# Side-chain substitutions in a minibinder against an SRPBCC family protein

The target, an SRPBCC family protein: MITLTVERKDLRPYETVTGRVEWTLDAVPKDLELRLCWFTRGRGTEESETVETLPLVDTASGAREFSFVLPGEPWSVDGPLISIAWALEVVAKKQGGLALEELVVSPDRKERKLGEVTDPRSAGKSAKWLKRFIPRPK

The starting minibinder, 69 residues long: MKLRKEVVLEDDPEGEDALIFQLGDTFFEVFRADGKIWVRTNRKDDDEGTTIIIEQESPNEVVIEVEED

Computed backbone of the complex, before any changes:
Amino acid sequence: MITLTVERKDLRPYETVTGRVEWTLDAVPKDLELRLCWFTRGRGTEESETVETLPLVDTASGAREFSFVLPGEPWSVDGPLISIAWALEVVAKKQGGLALEELVVSPDRKERKLGEVTDPRSAGKSAKWLKRFIPRPK
Amino acid sequence: MKLRKEVVLEDDPEGEDALIFQLGDTFFEVFRADGKIWVRTNRKDDDEGTTIIIEQESPNEVVIEVEED
Repeated sequence: MITLTVERKDLRPYETVTGRVEWTLDAVPKDLELRLCWFTRGRGTEESETVETLPLVDTASGAREFSFVLPGEPWSVDGPLISIAWALEVVAKKQGGLALEELVVSPDRKERKLGEVTDPRSAGKSAKWLKRFIPRPK
Repeated sequence: MKLRKEVVLEDDPEGEDALIFQLGDTFFEVFRADGKIWVRTNRKDDDEGTTIIIEQESPNEVVIEVEED
């Protein structure tokens, strides 16, 4: 059983995410760690990055407080096809994720939304997002 | 400040390839639909001093630039 308690899950870039991880496992883990990460979900190839890692103790049970400074980007976004999400994840080497808690990281502490759609080939008259298109014939 | 990304989708015009990325404060979702490449963005929420340039280089290739004045 793993309990991952996060003091605040909606955060701004450059803020510190804090909390406590507690574990009680059936066997002694190997390379138990807490990771701060972001990942994409939805359509297309999935992408992820581990931004910070806190090594935990390889014992059958234990607890540790954590504190990570969030980077400036990427921000959490909920797109119609693809989203970017942040999480804290407890992992053991080669075994993968044992627990996960999602976060929202953005300047107003809310997931950003995508809006207007542009076709690059025909978008010369899109008034809001386009100052110049330079299409290449070929 | 000028930021630039070259986006290359799979060469499958009937496919559903898509990706998302951030350039500065601006998000872009680039995807196929209706035999075309489309770009979705969040720029309506932040318009001051920013120019977005989108150029299609080939049937599966788009260049996106964000310029800040």

The binder met a site made largely of loops with the face of its β-sheet. Binder I20 and F27 covered a hydrophobic patch formed by target W75, V77, I82, I84 and L114, while the binder's fourth strand paired, backbone to backbone, with target G115, E116 and T118.

Nothing was measured in a laboratory: structures and outcomes alike were computed predictions. A script chose the substitutions, making each variant from the working design, the best up to that point.

## E to H at position 29, V to A at position 39

Binder E29, in the third strand, hydrogen-bonded to the backbone of target L81 and I82, and binder V39 paired with target T118. The variant ranked lower and could not be placed reliably on the target. Histidine may have been a poor substitute for a carboxylate accepting hydrogen bonds, or alanine may have loosened the strand.

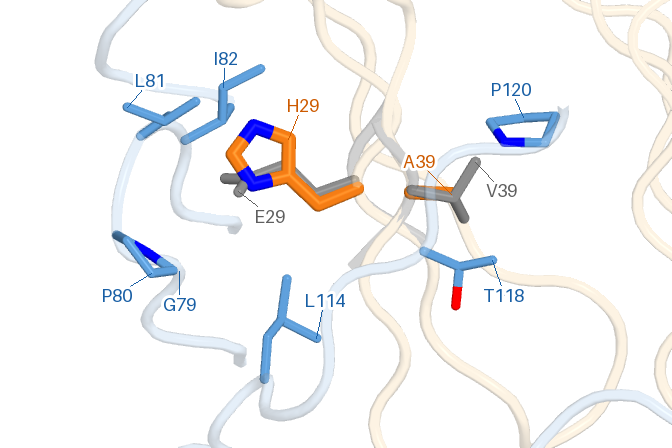
Binder E29 to H and V39 to A, overlaid on the earlier pose near target L81, I82 and T118, with old side chains gray, new ones orange and target residues blue. Throughout, dashed lines are the polar contacts of just the one model drawn; the description keeps to bonds found in a majority of the models.

## Q to S at position 22, E to L at position 55

Binder Q22, in the second strand, lay against target P74 and W75 and hydrogen-bonded to the latter's backbone; binder E55 had no lasting contact. Predicted binding was weaker, and the pose was uncertain. Serine was perhaps too short to reach that backbone.

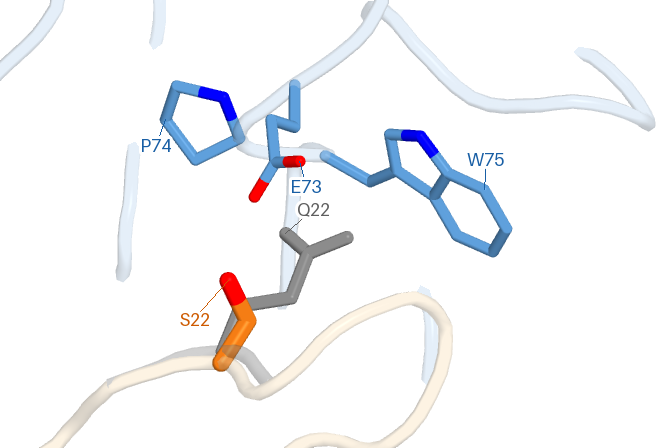
Binder Q22 to S, overlaid on the earlier pose beside target P74 and W75.

## A to R at position 18, L to V at position 19, F to L at position 27

Binder A18 rested on target R43 and I82, binder L19 grazed that isoleucine, and binder F27 covered the hydrophobic patch. Together the substitutions were predicted to be deleterious, leaving no dependable pose. An arginine facing target R43 could have been repelled, though its effect was not isolated.

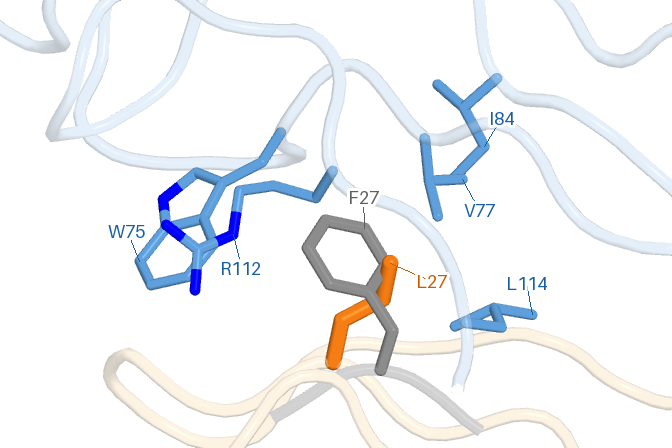
Binder F27 to L among target W75, V77, I84 and L114.

## I to V at position 37, I to W at position 52, Q to E at position 56

Binder I37, I52 and Q56 only brushed the target, near its D119, W129 and R121 respectively. This variant ranked worse, with its placement unresolved. Such faint contacts offered little explanation, although tryptophan may have crowded the sheet.

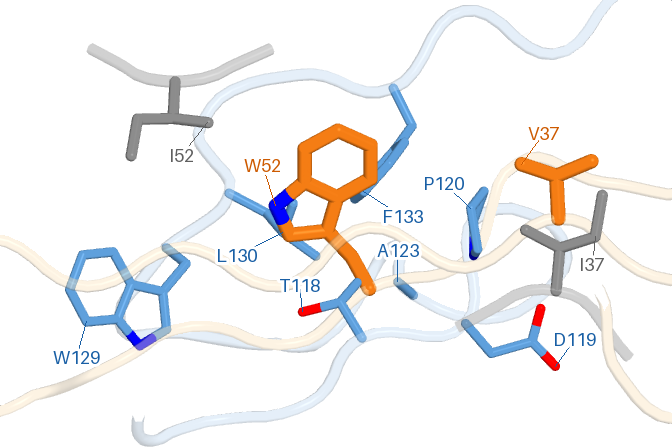
Binder I52 to W and I37 to V, overlaid on the earlier pose near target D119 and W129.

## K to E at position 36, N to D at position 42

Binder K36 formed a salt bridge with target D119, and binder N42, in a loop, touched target L114. Predicted binding was stronger, and the variant became the working design.

In a shifted pose, binder E36 had no steady partner, but D42 kept the leucine contact and gained a salt bridge with target R112. Binder I20 also reached target V77, and binder W38 reached target P120. The new charge pair plausibly outweighed the lost one, but neither substitution was tested alone.

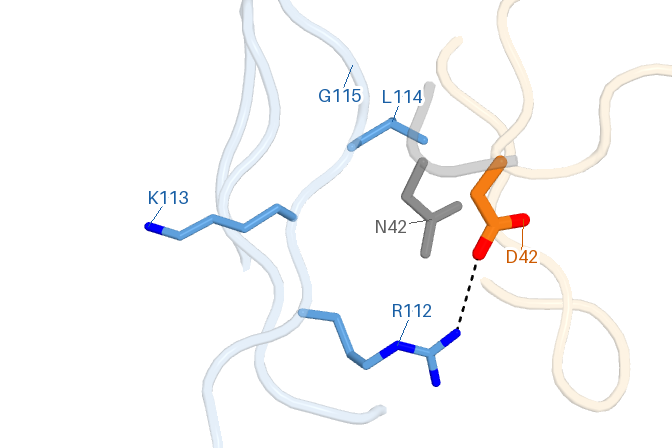
Binder N42 to D beside target R112 and L114.

## A to N at position 18, R to S at position 40

Binder A18 touched target I82, while binder R40 stretched across target P80, L114 and V117. The variant ranked far lower and lacked a trustworthy pose. Serine probably could not replace arginine's long aliphatic stem, and asparagine may have sat poorly against isoleucine.

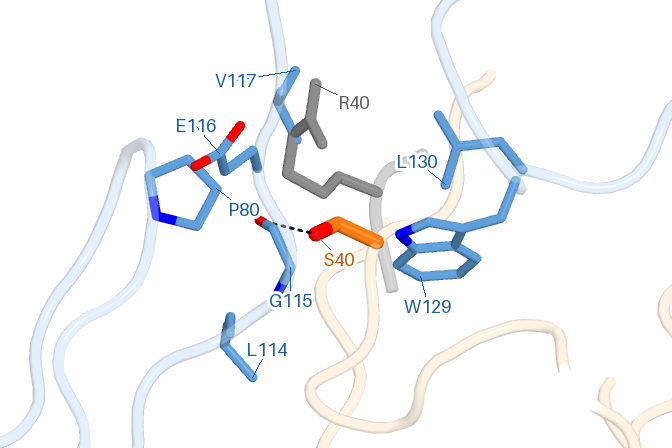
Binder R40 to S near target P80, L114 and V117.

## E to R at position 29, E to L at position 67

Binder E29 held the backbone of target L81 and I82; binder E67 made no stable contact. Predicted binding was much weaker, and no clear arrangement emerged. The likelier cause was position 29, since arginine's side chain donates hydrogen bonds where glutamate's accepts them.

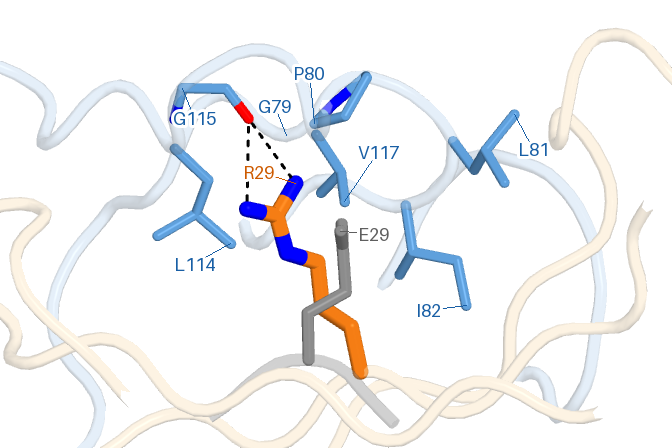
Binder E29 to R beside target P80, L81 and I82.

## R to M at position 32, T to I at position 41, D to Q at position 42

Binder R32 had a backbone hydrogen bond to target R43, binder T41 skimmed target L114, and binder D42 paired with target R112. The combination was predicted to be strongly deleterious, with the pose in doubt. Removing the charge at position 42 may have contributed.

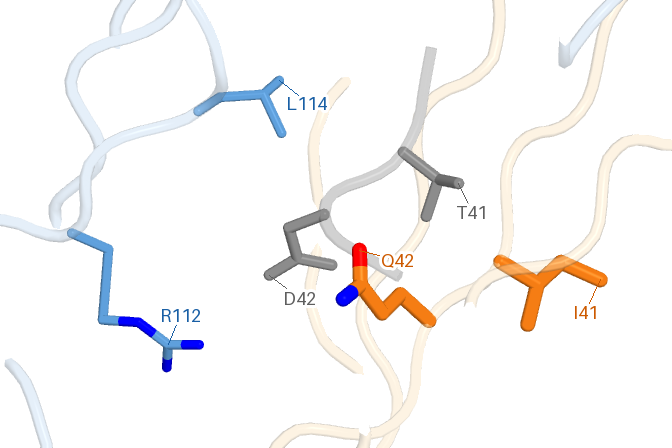
Binder D42 to Q and T41 to I, overlaid on the earlier pose near target R112 and L114.

## I to V at position 37, E to D at position 55

Binder I37 had no persistent contact, and E55 now touched target I134. The pair was predicted to be neutral and was not kept. The pose shifted, binder D55 had no steady partner, and R40 lost target V117, suggesting that these contacts were dispensable here.

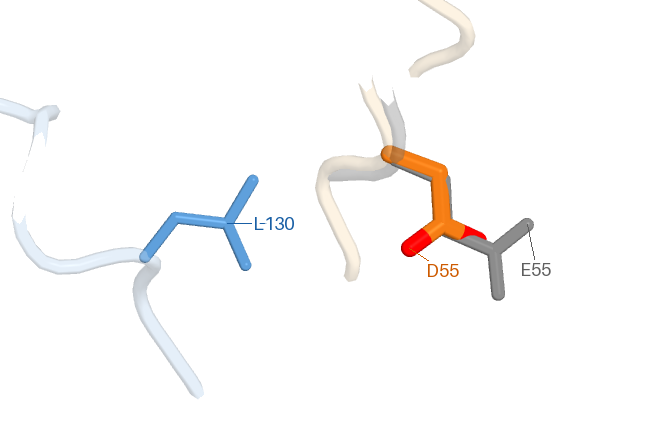
Binder E55 to D near target L130, with the old binder overlaid on the new pose.

## D to R at position 17, F to L at position 27

Binder D17, in a loop, lay at the fringe of target R43, G44 and T45; binder F27 pressed on target W75, V77 and R112. The variant ranked much worse and had no reliable placement. Arginine near target R43 again suggested repulsion, but this variant could not separate that from the smaller side chain at position 27.

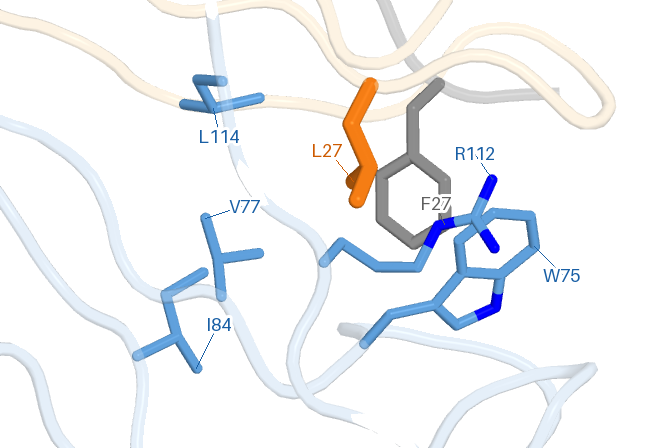
Binder F27 to L facing target W75, V77 and R112.

## M to P at position 1, F to L at position 27, I to V at position 37

Of these binder residues, only F27 steadily engaged the target, at its W75, V77 and R112. Predicted binding was much stronger, and all three substitutions entered the working design.

Binder L27 kept the same partners in a shifted pose, while W38 lost target P120. The contacts did not explain the gain, and no single substitution could be credited. Leucine was evidently acceptable here, so the earlier losses involving it may have come from the accompanying substitutions.

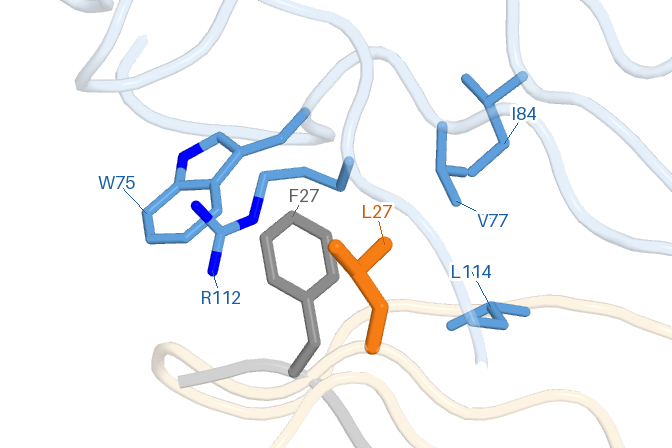
Binder F27 to L with target W75, V77 and R112.

## L to A at position 27, R to A at position 32, V to L at position 37

Binder L27 sat on target W75, V77 and R112; binder R32 only grazed target R43, and binder V37 had no regular partner. The variant ranked far lower, without a well-defined pose. Alanine at position 27 probably left the hydrophobic patch underfilled.

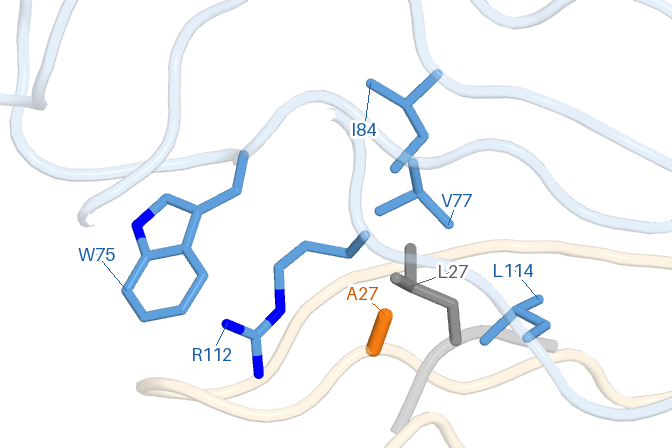
Binder L27 to A near target W75, V77 and I84.

## L to W at position 27, E to D at position 29

Binder L27 occupied the patch at target W75 and V77, and binder E29 bonded to the backbone of target L81 and I82. Predicted binding became much weaker, and the pose uncertain. Tryptophan may have been too bulky, or aspartate too short despite its conserved charge.

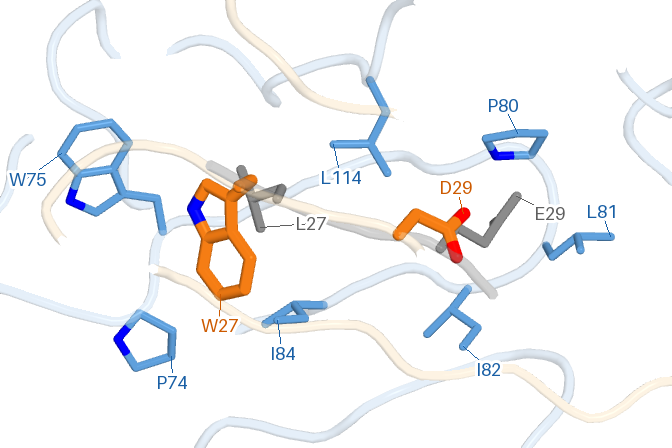
Binder L27 to W and E29 to D near target W75, L81 and I82.

## D to Y at position 25, E to D at position 55

Binder D25, in a loop, touched target W75, and binder E55 now formed a salt bridge with target R132. The variant ranked about the same, so the working design stood.

Binder Y25 still met target W75, while binder D55 lost the bridge and only brushed target P120 and K131. Binder K44 reached target E116, and binder R43 approached the like charge of target R112. These peripheral changes may have been minor or may have cancelled.

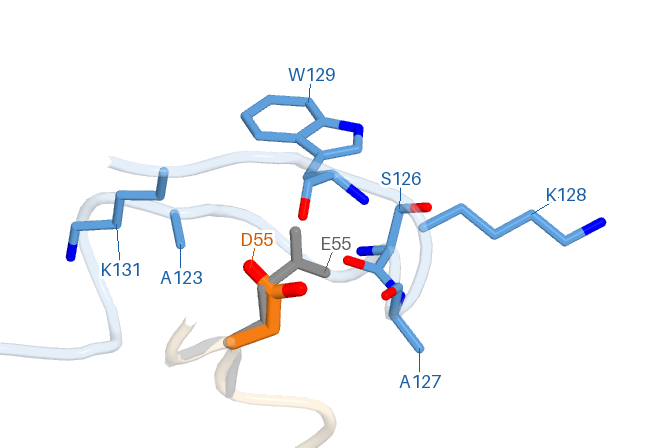
Binder E55 to D near target K128 and K131, with the old binder overlaid on the new pose.

## Q to I at position 22, I to F at position 52

Binder Q22 hydrogen-bonded to the backbone of target W75, and binder I52 leaned on target W129. The pair was predicted to be highly deleterious, and no convincing complex formed. Isoleucine's side chain cannot make that hydrogen bond, a likely cost, though added bulk at position 52 could also have mattered.

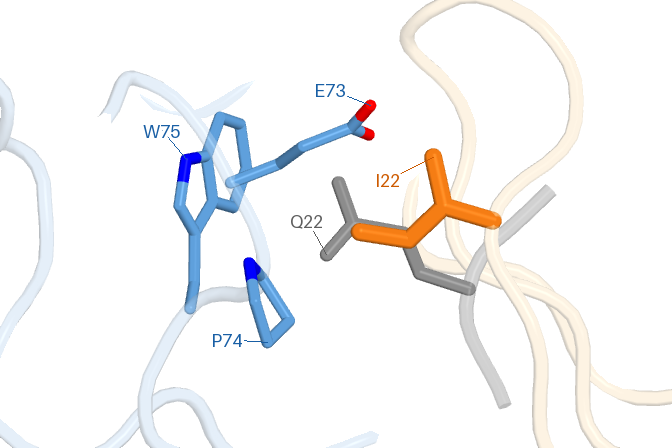
Binder Q22 to I beside target E73, P74 and W75.

## D to E at position 17, A to V at position 18, V to P at position 37

Binder D17 skimmed target G44, binder A18 fitted against target R43 and I82, and binder V37 lacked a steady contact. The variant ranked far worse and could not be positioned with confidence. Proline may have disrupted the fourth strand, or valine overfilled the space at position 18.

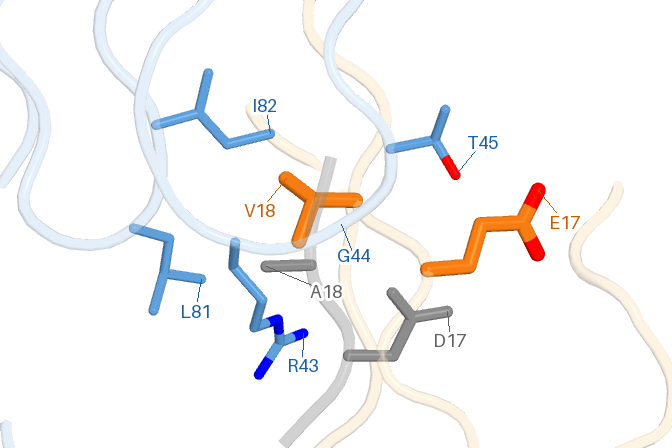
Binder A18 to V and D17 to E near target R43, G44 and I82.

## W to Y at position 38, I to F at position 54

Binder W38 made only glancing contact with target I134, as did binder I54 with target L130 and R132. The variant ranked higher and became the working design.

Binder Y38 now lay against target V117 and D119, and binder F54 against target P120 and A123. Binder F31 gained target V117, while binder R40 lost target G115. The two new rings, on neighbouring strands, seemed jointly to give this target loop a better surface to rest on.

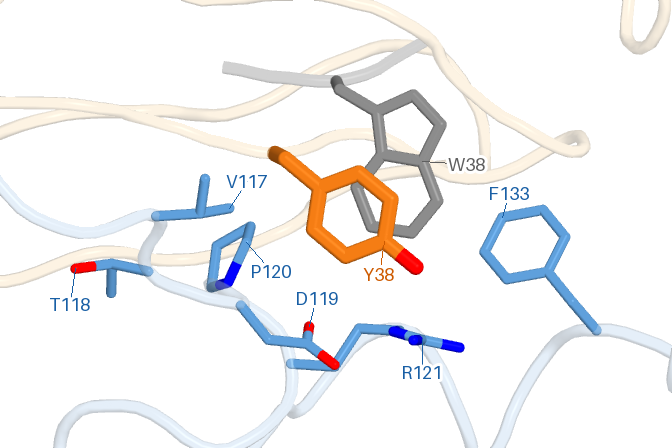
Binder W38 to Y beside target V117, D119 and P120.

## I to V at position 52, Q to H at position 56, E to V at position 57

Binder Q56 rested on target W129, whereas binder I52 and E57 had no lasting contacts. Predicted binding was far weaker, with no dependable pose. Disturbed packing against that tryptophan was one possible cause.

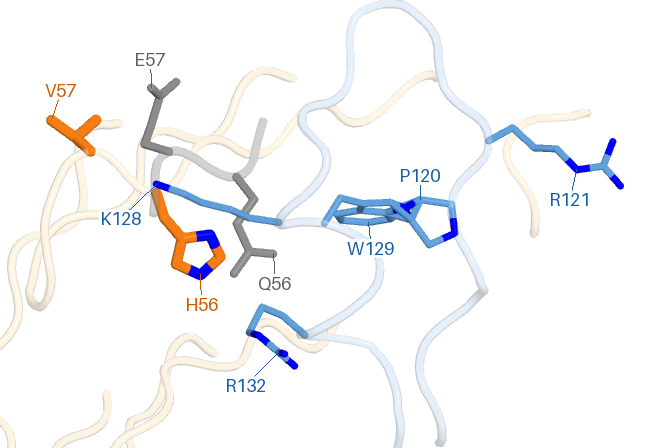
Binder Q56 to H and E57 to V near target K128, W129 and R132.

## E to R at position 6, I to V at position 52, E to V at position 57

None of these binder residues touched the target consistently. The variant ranked lower and was set aside, although binder V52 gained a backbone hydrogen bond with target K128 and contact with target W129. The contacts did not account for the loss. The preceding variant shared both valines and fell further, hinting that histidine at position 56 had carried its own cost.

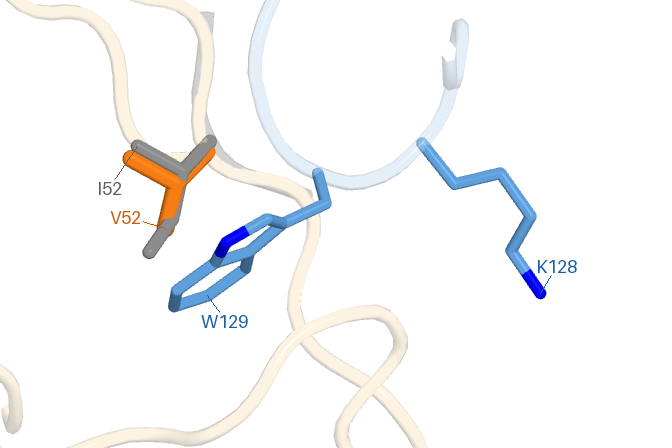
Binder I52 to V near target K128 and W129, with the old binder overlaid on the new pose.

## The final design and the target's preferences

The best design overall: PKLRKEVVLEDDPEGEDALIFQLGDTLFEVFRADGEVYVRTDRKDDDEGTTIIFEQESPNEVVIEVEED

It carried binder P1, L27, E36, V37, Y38, D42 and F54, ranked far higher than the start, and had a confidently predicted interface. In this pose, binder E36 and E55 formed salt bridges with target R121 and K128, respectively.

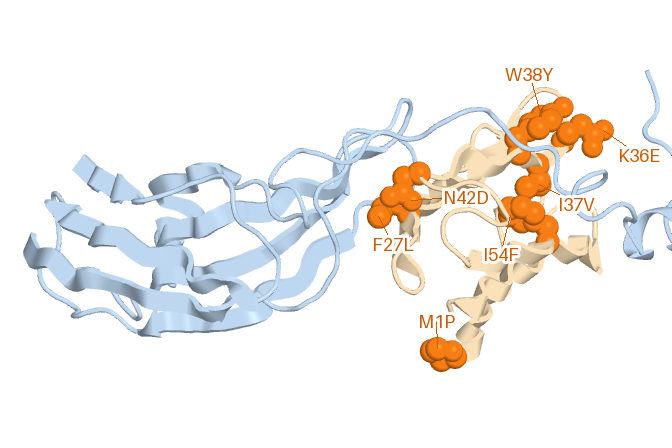
The final complex, with the target pale blue, the binder pale orange and side chains that differ from the start as orange spheres.

Because substitutions always came in groups, preferences at single positions remained inferences. The predictions favored a hydrophobic centre, with a small binder A18, an aliphatic I20 and a medium-sized L27 over target W75, V77, I82 and I84. Around it they favored binder Q22 and E29, long enough to hydrogen-bond to the target backbone, and an intact fourth strand pairing through V39 and T41. Along the target's loop from R112 to A123, they favored a long side chain at binder position 40, an acid at 42 and aromatic rings at 38 and 54.

They disfavored variants that put new arginines near target R43, placed alanine or tryptophan at binder position 27, shortened or chemically altered binder Q22, E29 or R40, or introduced proline into the pairing strand.